Researcher: The target is a MalT-like TPR region domain-containing protein from Pseudomonadota: MTPPSLQMDDAVYERLNKLCEAGNQAVAEKRFDAAVTCFNDAWEWVPEPKKDWEASTWILTAIGDCYFRLRDLKSARPVLEYALRCPGGPGNAFVHLRLGQVLLDLGERDAAADELMHAYKGGGAELFAEDDPKYLAFLATRAQL

The starting binder is an antibody Fv: VH: EVQLQQSGAELVKAGASVKLSCPASGLFFRLYSSHWVKQRPEQGLEWIGRIIHLRGITKFDPKFQGKATITADTSSNTAYLQLSSLTSEDTAVYYCARRDGNSFAYWGQGTTLTVSS VL: DIQMTQSSSSFSVSLGDRVTITCKATEDIYKSVAWYQQKPGSAPRLLISGASTLRTGVPSRFSGSGSGKDYTLSITSLQTEDVATYYCQQAYDYPVTFGGGTKLEIK

Modelled complex:
């Protein structure tokens, strides 16, 4: 049984979902600035301690993805790094993919290779298919796939 | 654990500006936000606005647009509230607070601002 | 903007009383209501979040209820330390808004 202090209030959970649905709609419409606003508002609703919620992982991943698509790599990095410290973050192939891509584009090549390898182990080459082929090509120079 | 230790009382002349600070303890300051709340003597609570620290993204109650500026310095883990063109209406206690779900669970002790002629 | 209205600015109370404070929102806020206690010279103290969730360390004589636009804070068996001003608050939508406050005064 989960202690009562770890259960999310229904009203908070419902509001988080509504804000994230709006953010996802904005992403689908390629309005990434609007999506960031929605997901940042959702992040405000996450109860303390934020690091203990699965919702933190998917909200921060969404924020980091939006910053990556906006090419705000310096903002994307800390968000994705924190997502890896939340439940379901470690080993999440998509989080590792986006962090690895951000790190490579920032010039952090060794760290990028490590993160991209975690992504590859979890999702294979298919995980990379919708993005610039340079990321999988880079990984291939560092590891036998 | 968040602890918010606000700057001390200020006495400032009308027409001037003031910058109030809210240093925070605890990890991950840049991933949090700071909220500011005003309380005039013997009156209720008014939300001023908030800042998301990482990118400095702000929202304000429209009543404070042009009056208040909110900033954050992630190197010193401090949020700031600047008030401009001070008048007697700005005499109040100013609180910083941290959001916890649908409420504010953590409050600073408040900074008293007195605006003199 | 969502406005929060507390119907009474003050109550005259006696120790041991049951006190009920109401708060009305201009729109449905889906139980996203907080209640605060404030004593002179101190910051507000969060008592209730999510309309009915009692915060850690708050005496069980405090309770909250409501839905839609209408919310209530109740104090059973009022104690001397409960003499304070009480505020409701919504943070469902920005701007965050507070009720006008209800001051409890001893008869």
């Amino acid at each position: 049984m989960t202690p009562p202090s770890l259960q999310m209030d229904d009203a908070v959970y419902e509001r988080l979902n509504k804000l994230c649905e709006a953010g996802n709609q904005a992403v689908a419409e390629k309005r990434f600035d609007a999506a960031v606003t929605c997901f940042n508002d959702a992040w405000e609703w996450v109860p303390e301690p934020k690091k203990d919620w699965e919702a933190s992982t998917w909200i921060l991943t969404a924020i980091g993805d939006c910053y990556f698509r906006l090419r705000d790599l310096k903002s994307a990095r800390p968000v994705l790094e924190y997502a890896l410290r939340c439940p379901g973050g470690p080993g999440n192939a998509f989080v590792h993919l986006r962090l690895g891509q951000v790190l490579l584009d920032l010039g952090e090549r060794d760290a990028a290779a490590d993160e991209l390898m975690h992504a590859y182990k979890g999702g294979g080459a298919e995980l990379f298919a919708e993005d610039d082929p340079k990321y999988l090509a880079f990984l291939a120079t560092r590891a036998q796939l | 654990e968040v602890q918010l230790q606000q700057s001390g009382a200020e006495l400032v002349k009308a027409g001037a500006s003031v910058k109030l600070s809210c240093p925070a303890s605890g990890l991950f300051f840049r991933l949090y936000s700071s909220h500011w709340v005003k309380q005039r003597p013997e009156q209720g609570l008014e939300w001023i606005g908030r800042i998301i620290h990482l990118r400095g993204i702000t929202k304000f109650d429209p009543k404070f647009q042009g009056k208040a500026t909110i900033t954050a310095d992630t190197s010193s883990n401090t949020a700031y509230l600047q008030l401009s063109s001070l008048t007697s209406e700005d005499t109040a206690v100013y609180y910083c607070a941290r959001r916890d779900g649908n409420s504010f669970a953590y409050w600073g002790q408040g900074t008293t601002l007195t605006v003199s002629s | 903007d969502i406005q929060m209205t507390q119907s009474s600015s003050s109550f005259s109370v006696s120790l041991g009383d049951r006190v009920t404070i109401t708060c009305k929102a201009t729109e449905d806020i889906y139980k996203s209501v907080a209640w605060y206690q404030q004593k002179p010279g101190s910051a507000p103290r969060l008592l209730i979040s999510g309309a009915s969730t009692l915060r850690t360390g708050v005496p069980s004589r405090f309770s909250g209820s409501g839905s839609g636009k209408d919310y209530t804070l109740s104090i059973t068996s009022l104690q001397t330390e409960d003499v304070a001003t009480y505020y409701c608050q919504q943070a469902y939508d920005y701007p965050v808004t507070f009720g006008g406050g209800t001051k409890l005064e001893i008869k």

How does it sit?

Modeller: All structures and binding outcomes here are computed, not measured. Numbering is sequential along each chain; H: and L: mark the antibody's heavy and light chains, and unprefixed residues are the target's.

The Fv faces a largely helical, acidic surface. H:R50 and H:K59 form salt bridges with D41, and H:R55 with D72. H:S33, H:H35 and L:Y94 hydrogen-bond to E44, while H:Y32 and H:D100 hold the loop at E48. H:L31 rests against V79 and Y82, H:R99 and L:Y92 lie against W45, and L:D93 pairs with R15.

Researcher: Do H:L31I, H:L54Q, L:A91M and L:Y92D together improve the fit?

Modeller: No, predicted binding worsens greatly. The variant cannot be placed reliably, so its contacts are unknown. The substitutions reshape the leucine against V79 and Y82, make the one beside S75 polar, add bulk near W45 and remove the ring lying on R15 and W45. None can be blamed alone.

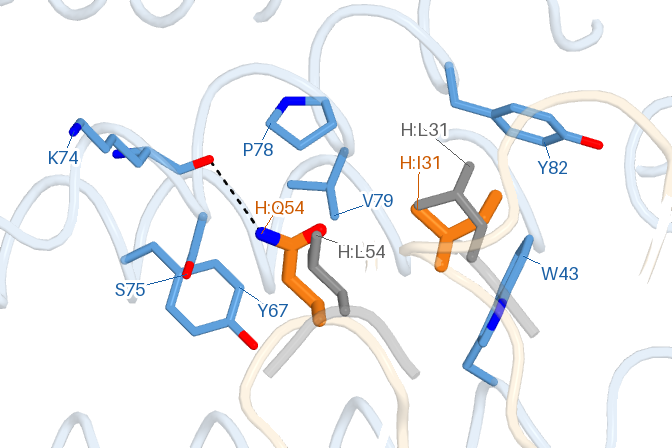
H:L31I and H:L54Q near W43, S75, V79 and Y82, with old side chains gray, new ones orange and target residues blue. Only one of the repeated predictions is pictured each time, with dashes for its possible hydrogen bonds; only those that persist from model to model count as bonds in the text.

Researcher: What is your verdict on H:R55Y, H:Y106S, L:S32R and L:S49T?

Modeller: A major hindrance, by prediction, with no dependable pose. Tyrosine cannot replace the salt bridge from H:R55 to D72, and serine lacks the ring H:Y106 sets against E48. The light-chain serines only graze the target, L:S32 at A11 and W45 and L:S49 at D9. Which change matters is unresolved.

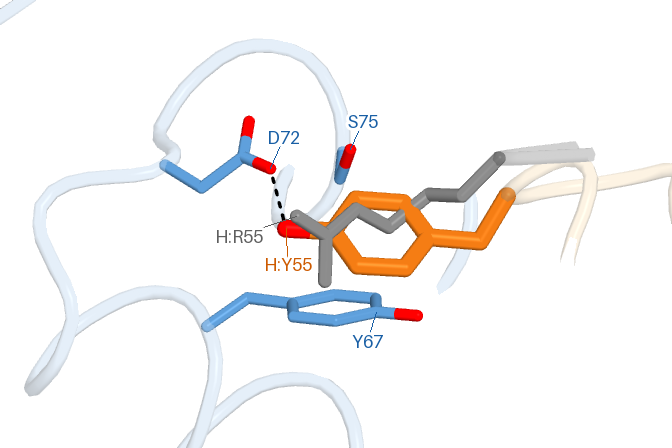
H:R55Y with Y67, D72 and S75.

Researcher: Choose a label for H:L31Y, H:Y32F, H:I52Q and H:R55S: beneficial, detrimental or neutral.

Modeller: Strongly detrimental in the prediction, and the pose is again uncertain. H:Y32 loses the hydroxyl available to bond with E48, H:R55 loses its charge beside D72, and polar groups arrive by V79 and N40. Any of these might contribute.

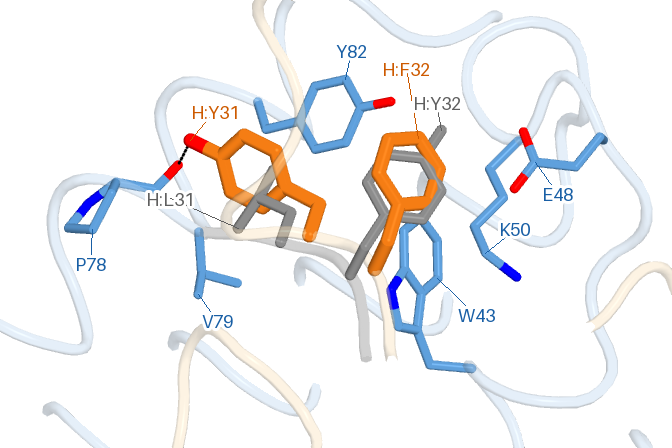
H:L31Y and H:Y32F with W43, E48, K50 and Y82.

Researcher: Where does the variant with H:R30Y, H:L31V, H:K59D and H:Y106N land relative to the running best?

Modeller: On par, as modelled, so the starting design stays. H:Y30 still touches P78, and H:V31 keeps the backbone hydrogen bond to W43 while nestling against W43, L60 and Y82. The H:K59 salt bridge to D41 and the H:Y106 contact with E48 disappear. They may be dispensable, or the other changes may compensate.

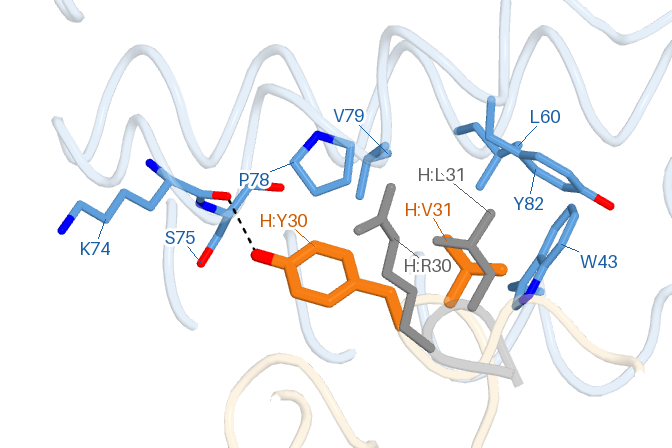
H:L31V and H:R30Y with W43, L60, P78 and Y82.

Researcher: Do H:L31F, H:R55N, H:K59L and L:S49A raise, lower or preserve binding?

Modeller: They raise predicted binding, and this becomes the running best. In CDR-H1, H:F31 keeps the backbone bond to W43 and sets its ring against W43, P78 and Y82, a patch that plausibly suits an aromatic. H:N55 trades the D72 salt bridge for hydrogen bonds to N40 and Y67. Neither H:L59 nor L:A49 makes lasting contact. The credit belongs to the set.

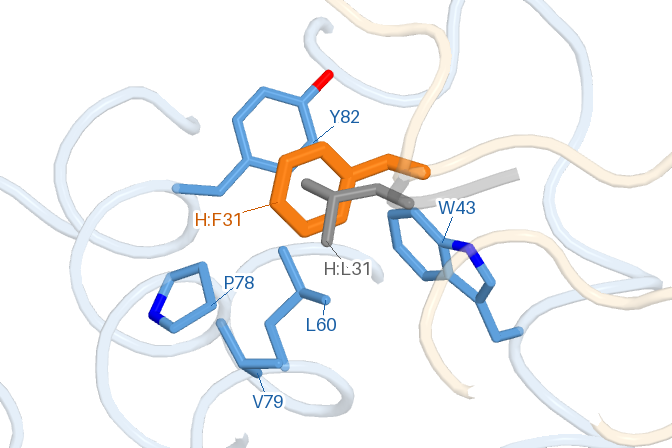
H:L31F with W43, P78, V79 and Y82.

Researcher: Does H:I52Y improve complementarity?

Modeller: Yes, predicted binding improves, and the substitution is kept. Isoleucine at this CDR-H2 position touches N40 and E44; tyrosine does too, and adds a hydrogen bond to D41. A ring with a polar tip seems to suit this acidic helix, even though H:N55 loses its hydrogen bonds and H:R50 a salt bridge to E44.

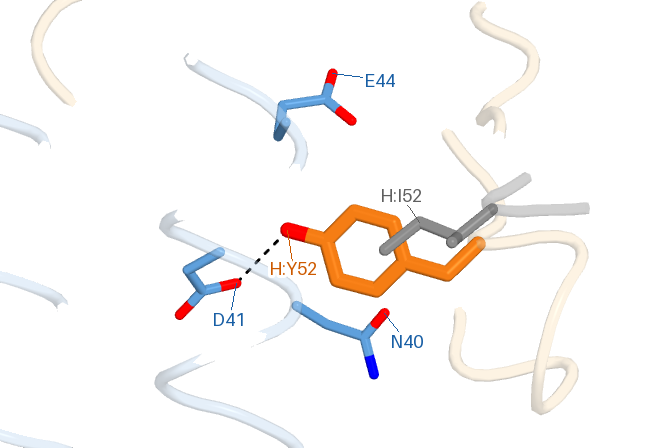
H:I52Y with N40, D41 and E44.

Researcher: Is H:N55K a help, a hindrance or neither?

Modeller: A large predicted help, giving a new running best. The asparagine now only brushes V36, N40 and Y67. Lysine lies along Y67 and forms a salt bridge with D72, as the original arginine did. Its reach and charge probably outweigh the contacts that H:F28, H:F31 and H:L54 give up.

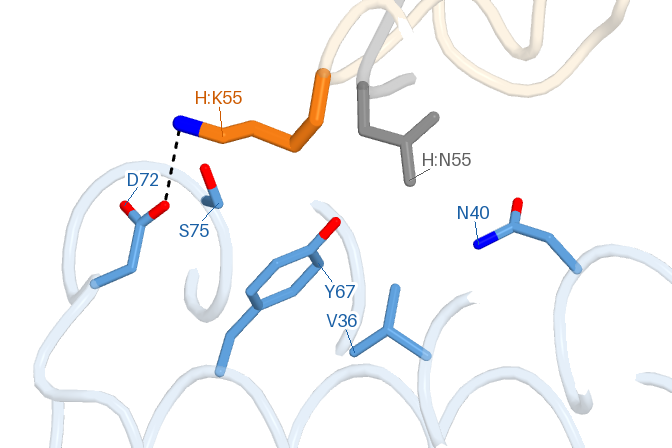
H:N55K with N40, Y67 and D72.

Researcher: Which label fits H:Y52R?

Modeller: Detrimental, by a wide computed margin. Arginine replaces the tyrosine's hydrogen bond with salt bridges to D41 and E44, which looks attractive. But H:H35 loses its bond to E44, and H:R50 switches from D41 to E44. I infer that the added charge disturbs neighbours already serving those acids.

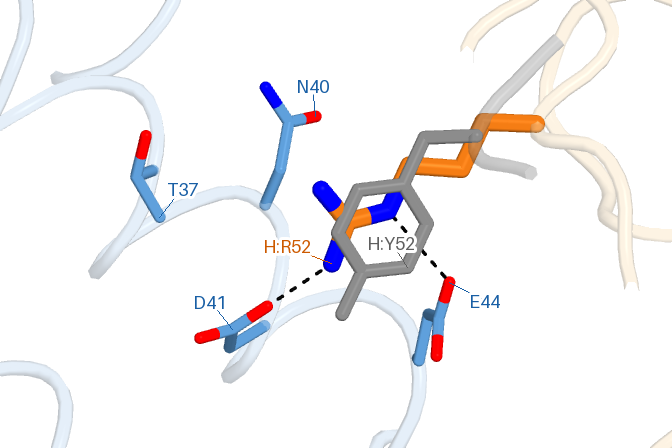
H:Y52R with N40, D41 and E44.

Researcher: Where does H:R99G land?

Modeller: Far below the running best in the prediction, with no trustworthy pose. This CDR-H3 arginine lies against E44 and W45. Glycine removes the whole side chain and makes the backbone more flexible, so lost packing and a looser loop are both plausible causes.

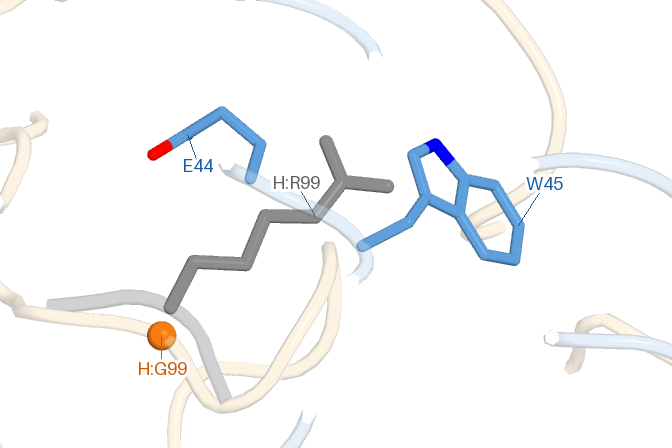
H:R99G with E44 and W45, the variant overlaid on the earlier design's pose.

Researcher: What do H:F28I, H:R50S, H:I57D and H:D100E do to binding?

Modeller: They are expected to lower it. H:I28 lets go of R85, H:S50 cannot bridge to D41, and H:Y52 loses its D41 bond too. H:E100 gives up the aspartate's bond to the E48 backbone and brings like charges together. Position 57 goes from glancing contact to a hydrogen bond with Y67, apparently too little to compensate.

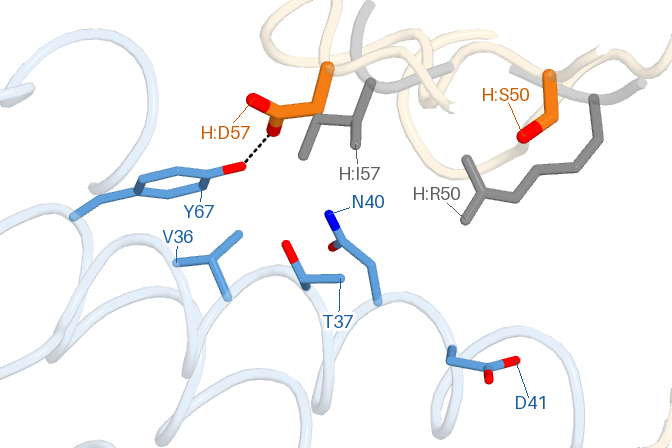
H:I57D and H:R50S with N40, D41 and Y67.

Researcher: Does L:D93G improve the interface?

Modeller: No, modelled binding worsens. The CDR-L3 aspartate forms a salt bridge with R15, whereas glycine hardly reaches it. Leaving R15 without that polar partner is the likely cost.

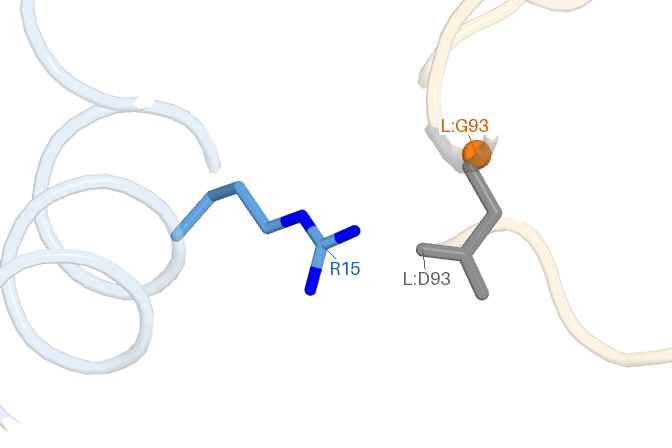
L:D93G with R15.

Researcher: And your verdict on H:L54H?

Modeller: A severe predicted hindrance. Leucine only skims Y67, S75 and V79, while histidine presses against them and hydrogen-bonds to the S75 backbone. The contacts look richer, so they do not explain the result.

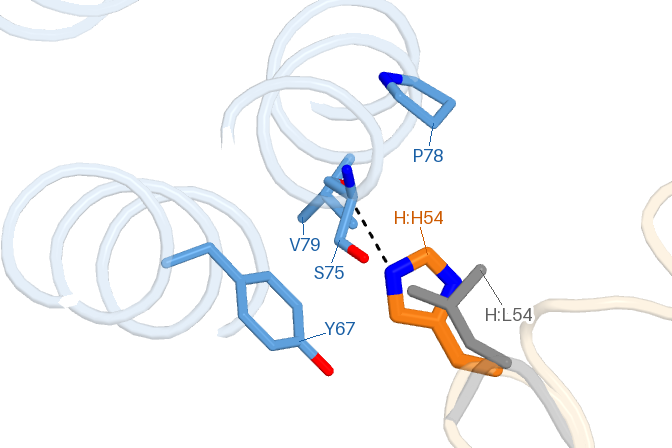
H:L54H with Y67, S75 and V79.

Researcher: How would you label L:D93N?

Modeller: Neutral, as computed, so the aspartate stays. Asparagine replaces the salt bridge with a hydrogen bond to R15. Taken with the glycine trial, this suggests the position needs a polar partner for R15, charged or not.

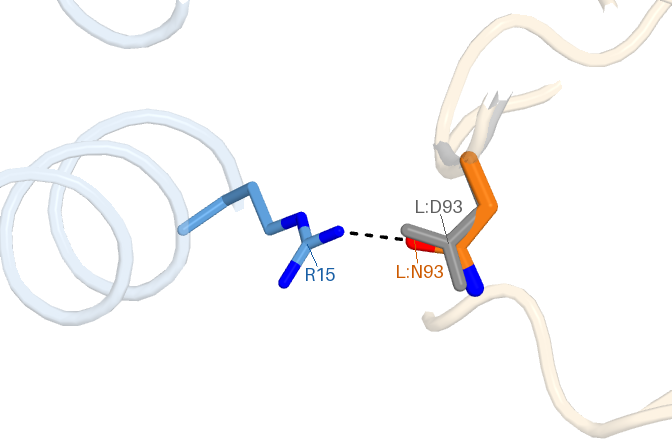
L:D93N with R15.

Researcher: Where do H:F28Q, H:R99E, H:D100A and L:Y92G leave the design?

Modeller: Far below the running best, by prediction, and without a credible pose. The rings against R85 and W45 go, as does the aspartate holding the E48 loop, and position 99 turns negative where it faced E44. Repulsion is plausible, but this trial cannot separate the causes.

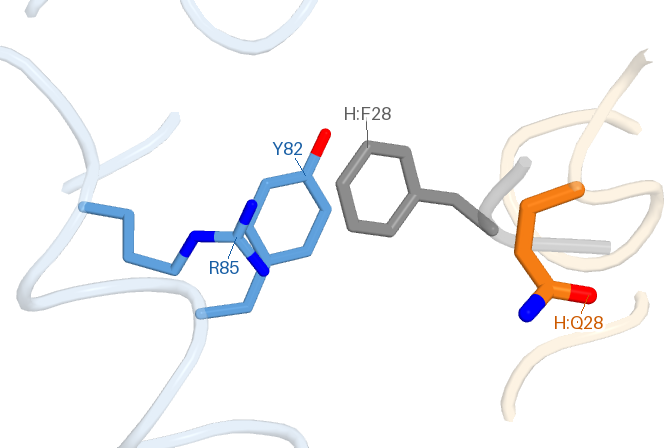
H:F28Q with Y82 and R85, the variant overlaid on the earlier design's pose.

Researcher: Do H:F28I, H:Y52K, H:R99K and L:Y92K raise, lower or preserve binding?

Modeller: They lower predicted binding sharply, and the Fv sits differently. H:I28 meets Y82 instead of R85, and H:K52 bridges to D41 without the tyrosine's packing. H:K99 only grazes E44, and L:K92 has no stable contact. Both have left W45, which may help explain the shift.

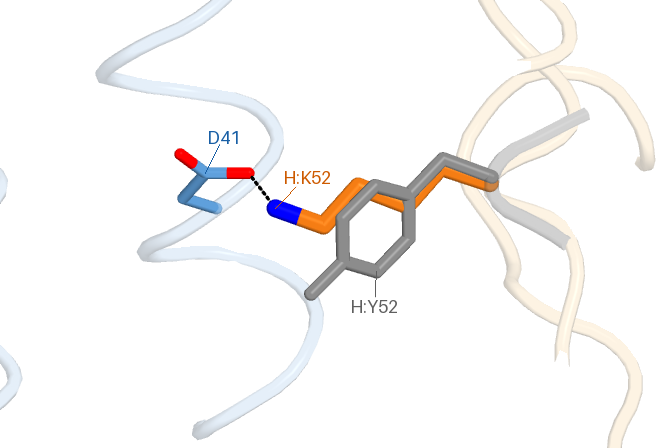
H:Y52K with D41, the old binder overlaid on the new pose.

Researcher: Does L:Y92E improve complementarity?

Modeller: No, predicted binding worsens. Glutamate keeps the backbone hydrogen bond to R15 but loses the tyrosine's packing against R15 and W45, and H:F28 leaves R85. No salt bridge to R15 appears, so the ring seems more useful here than an opposite charge.

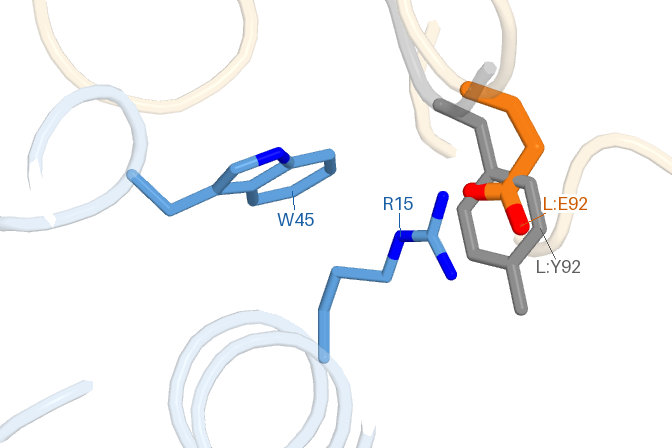
L:Y92E with R15 and W45.

Researcher: Which design is best overall?

Modeller: The one carrying H:L31F, H:I52Y, H:R55K, H:K59L and L:S49A. It is predicted to bind far better than the start, with a confidently modelled interface.

Its sequence is: VH: EVQLQQSGAELVKAGASVKLSCPASGLFFRFYSSHWVKQRPEQGLEWIGRIYHLKGITLFDPKFQGKATITADTSSNTAYLQLSSLTSEDTAVYYCARRDGNSFAYWGQGTTLTVSS VL: DIQMTQSSSSFSVSLGDRVTITCKATEDIYKSVAWYQQKPGSAPRLLIAGASTLRTGVPSRFSGSGSGKDYTLSITSLQTEDVATYYCQQAYDYPVTFGGGTKLEIK

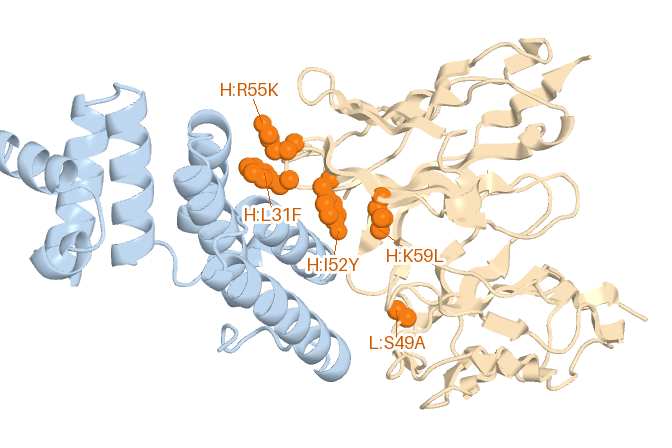
The whole final complex, with the target pale blue, the binder pale orange and side chains that differ from the start as orange spheres.

Researcher: What does this target want from a binder?

Modeller: The predictions favor tyrosine at H:52, covering N40 and E44 and bonding to D41, and a long positive side chain at H:55 reaching D72. They favor keeping H:R99 and L:Y92 against W45, and a polar partner for R15 at L:93. A hydrophobic residue at H:31 suits the Y82 patch, though phenylalanine's own contribution is not isolated. H:S33, H:H35, H:R50 and L:Y94 around D41 and E44, and H:Y32 and H:D100 at E48, complete the interface without having been varied alone.

They disfavor arginine at H:52, histidine at H:54, glycine at H:99 or L:93, and glutamate at L:92. Although the surface is acidic, extra salt bridges and hydrogen bonds do not reliably improve predicted binding, particularly when they displace existing ones.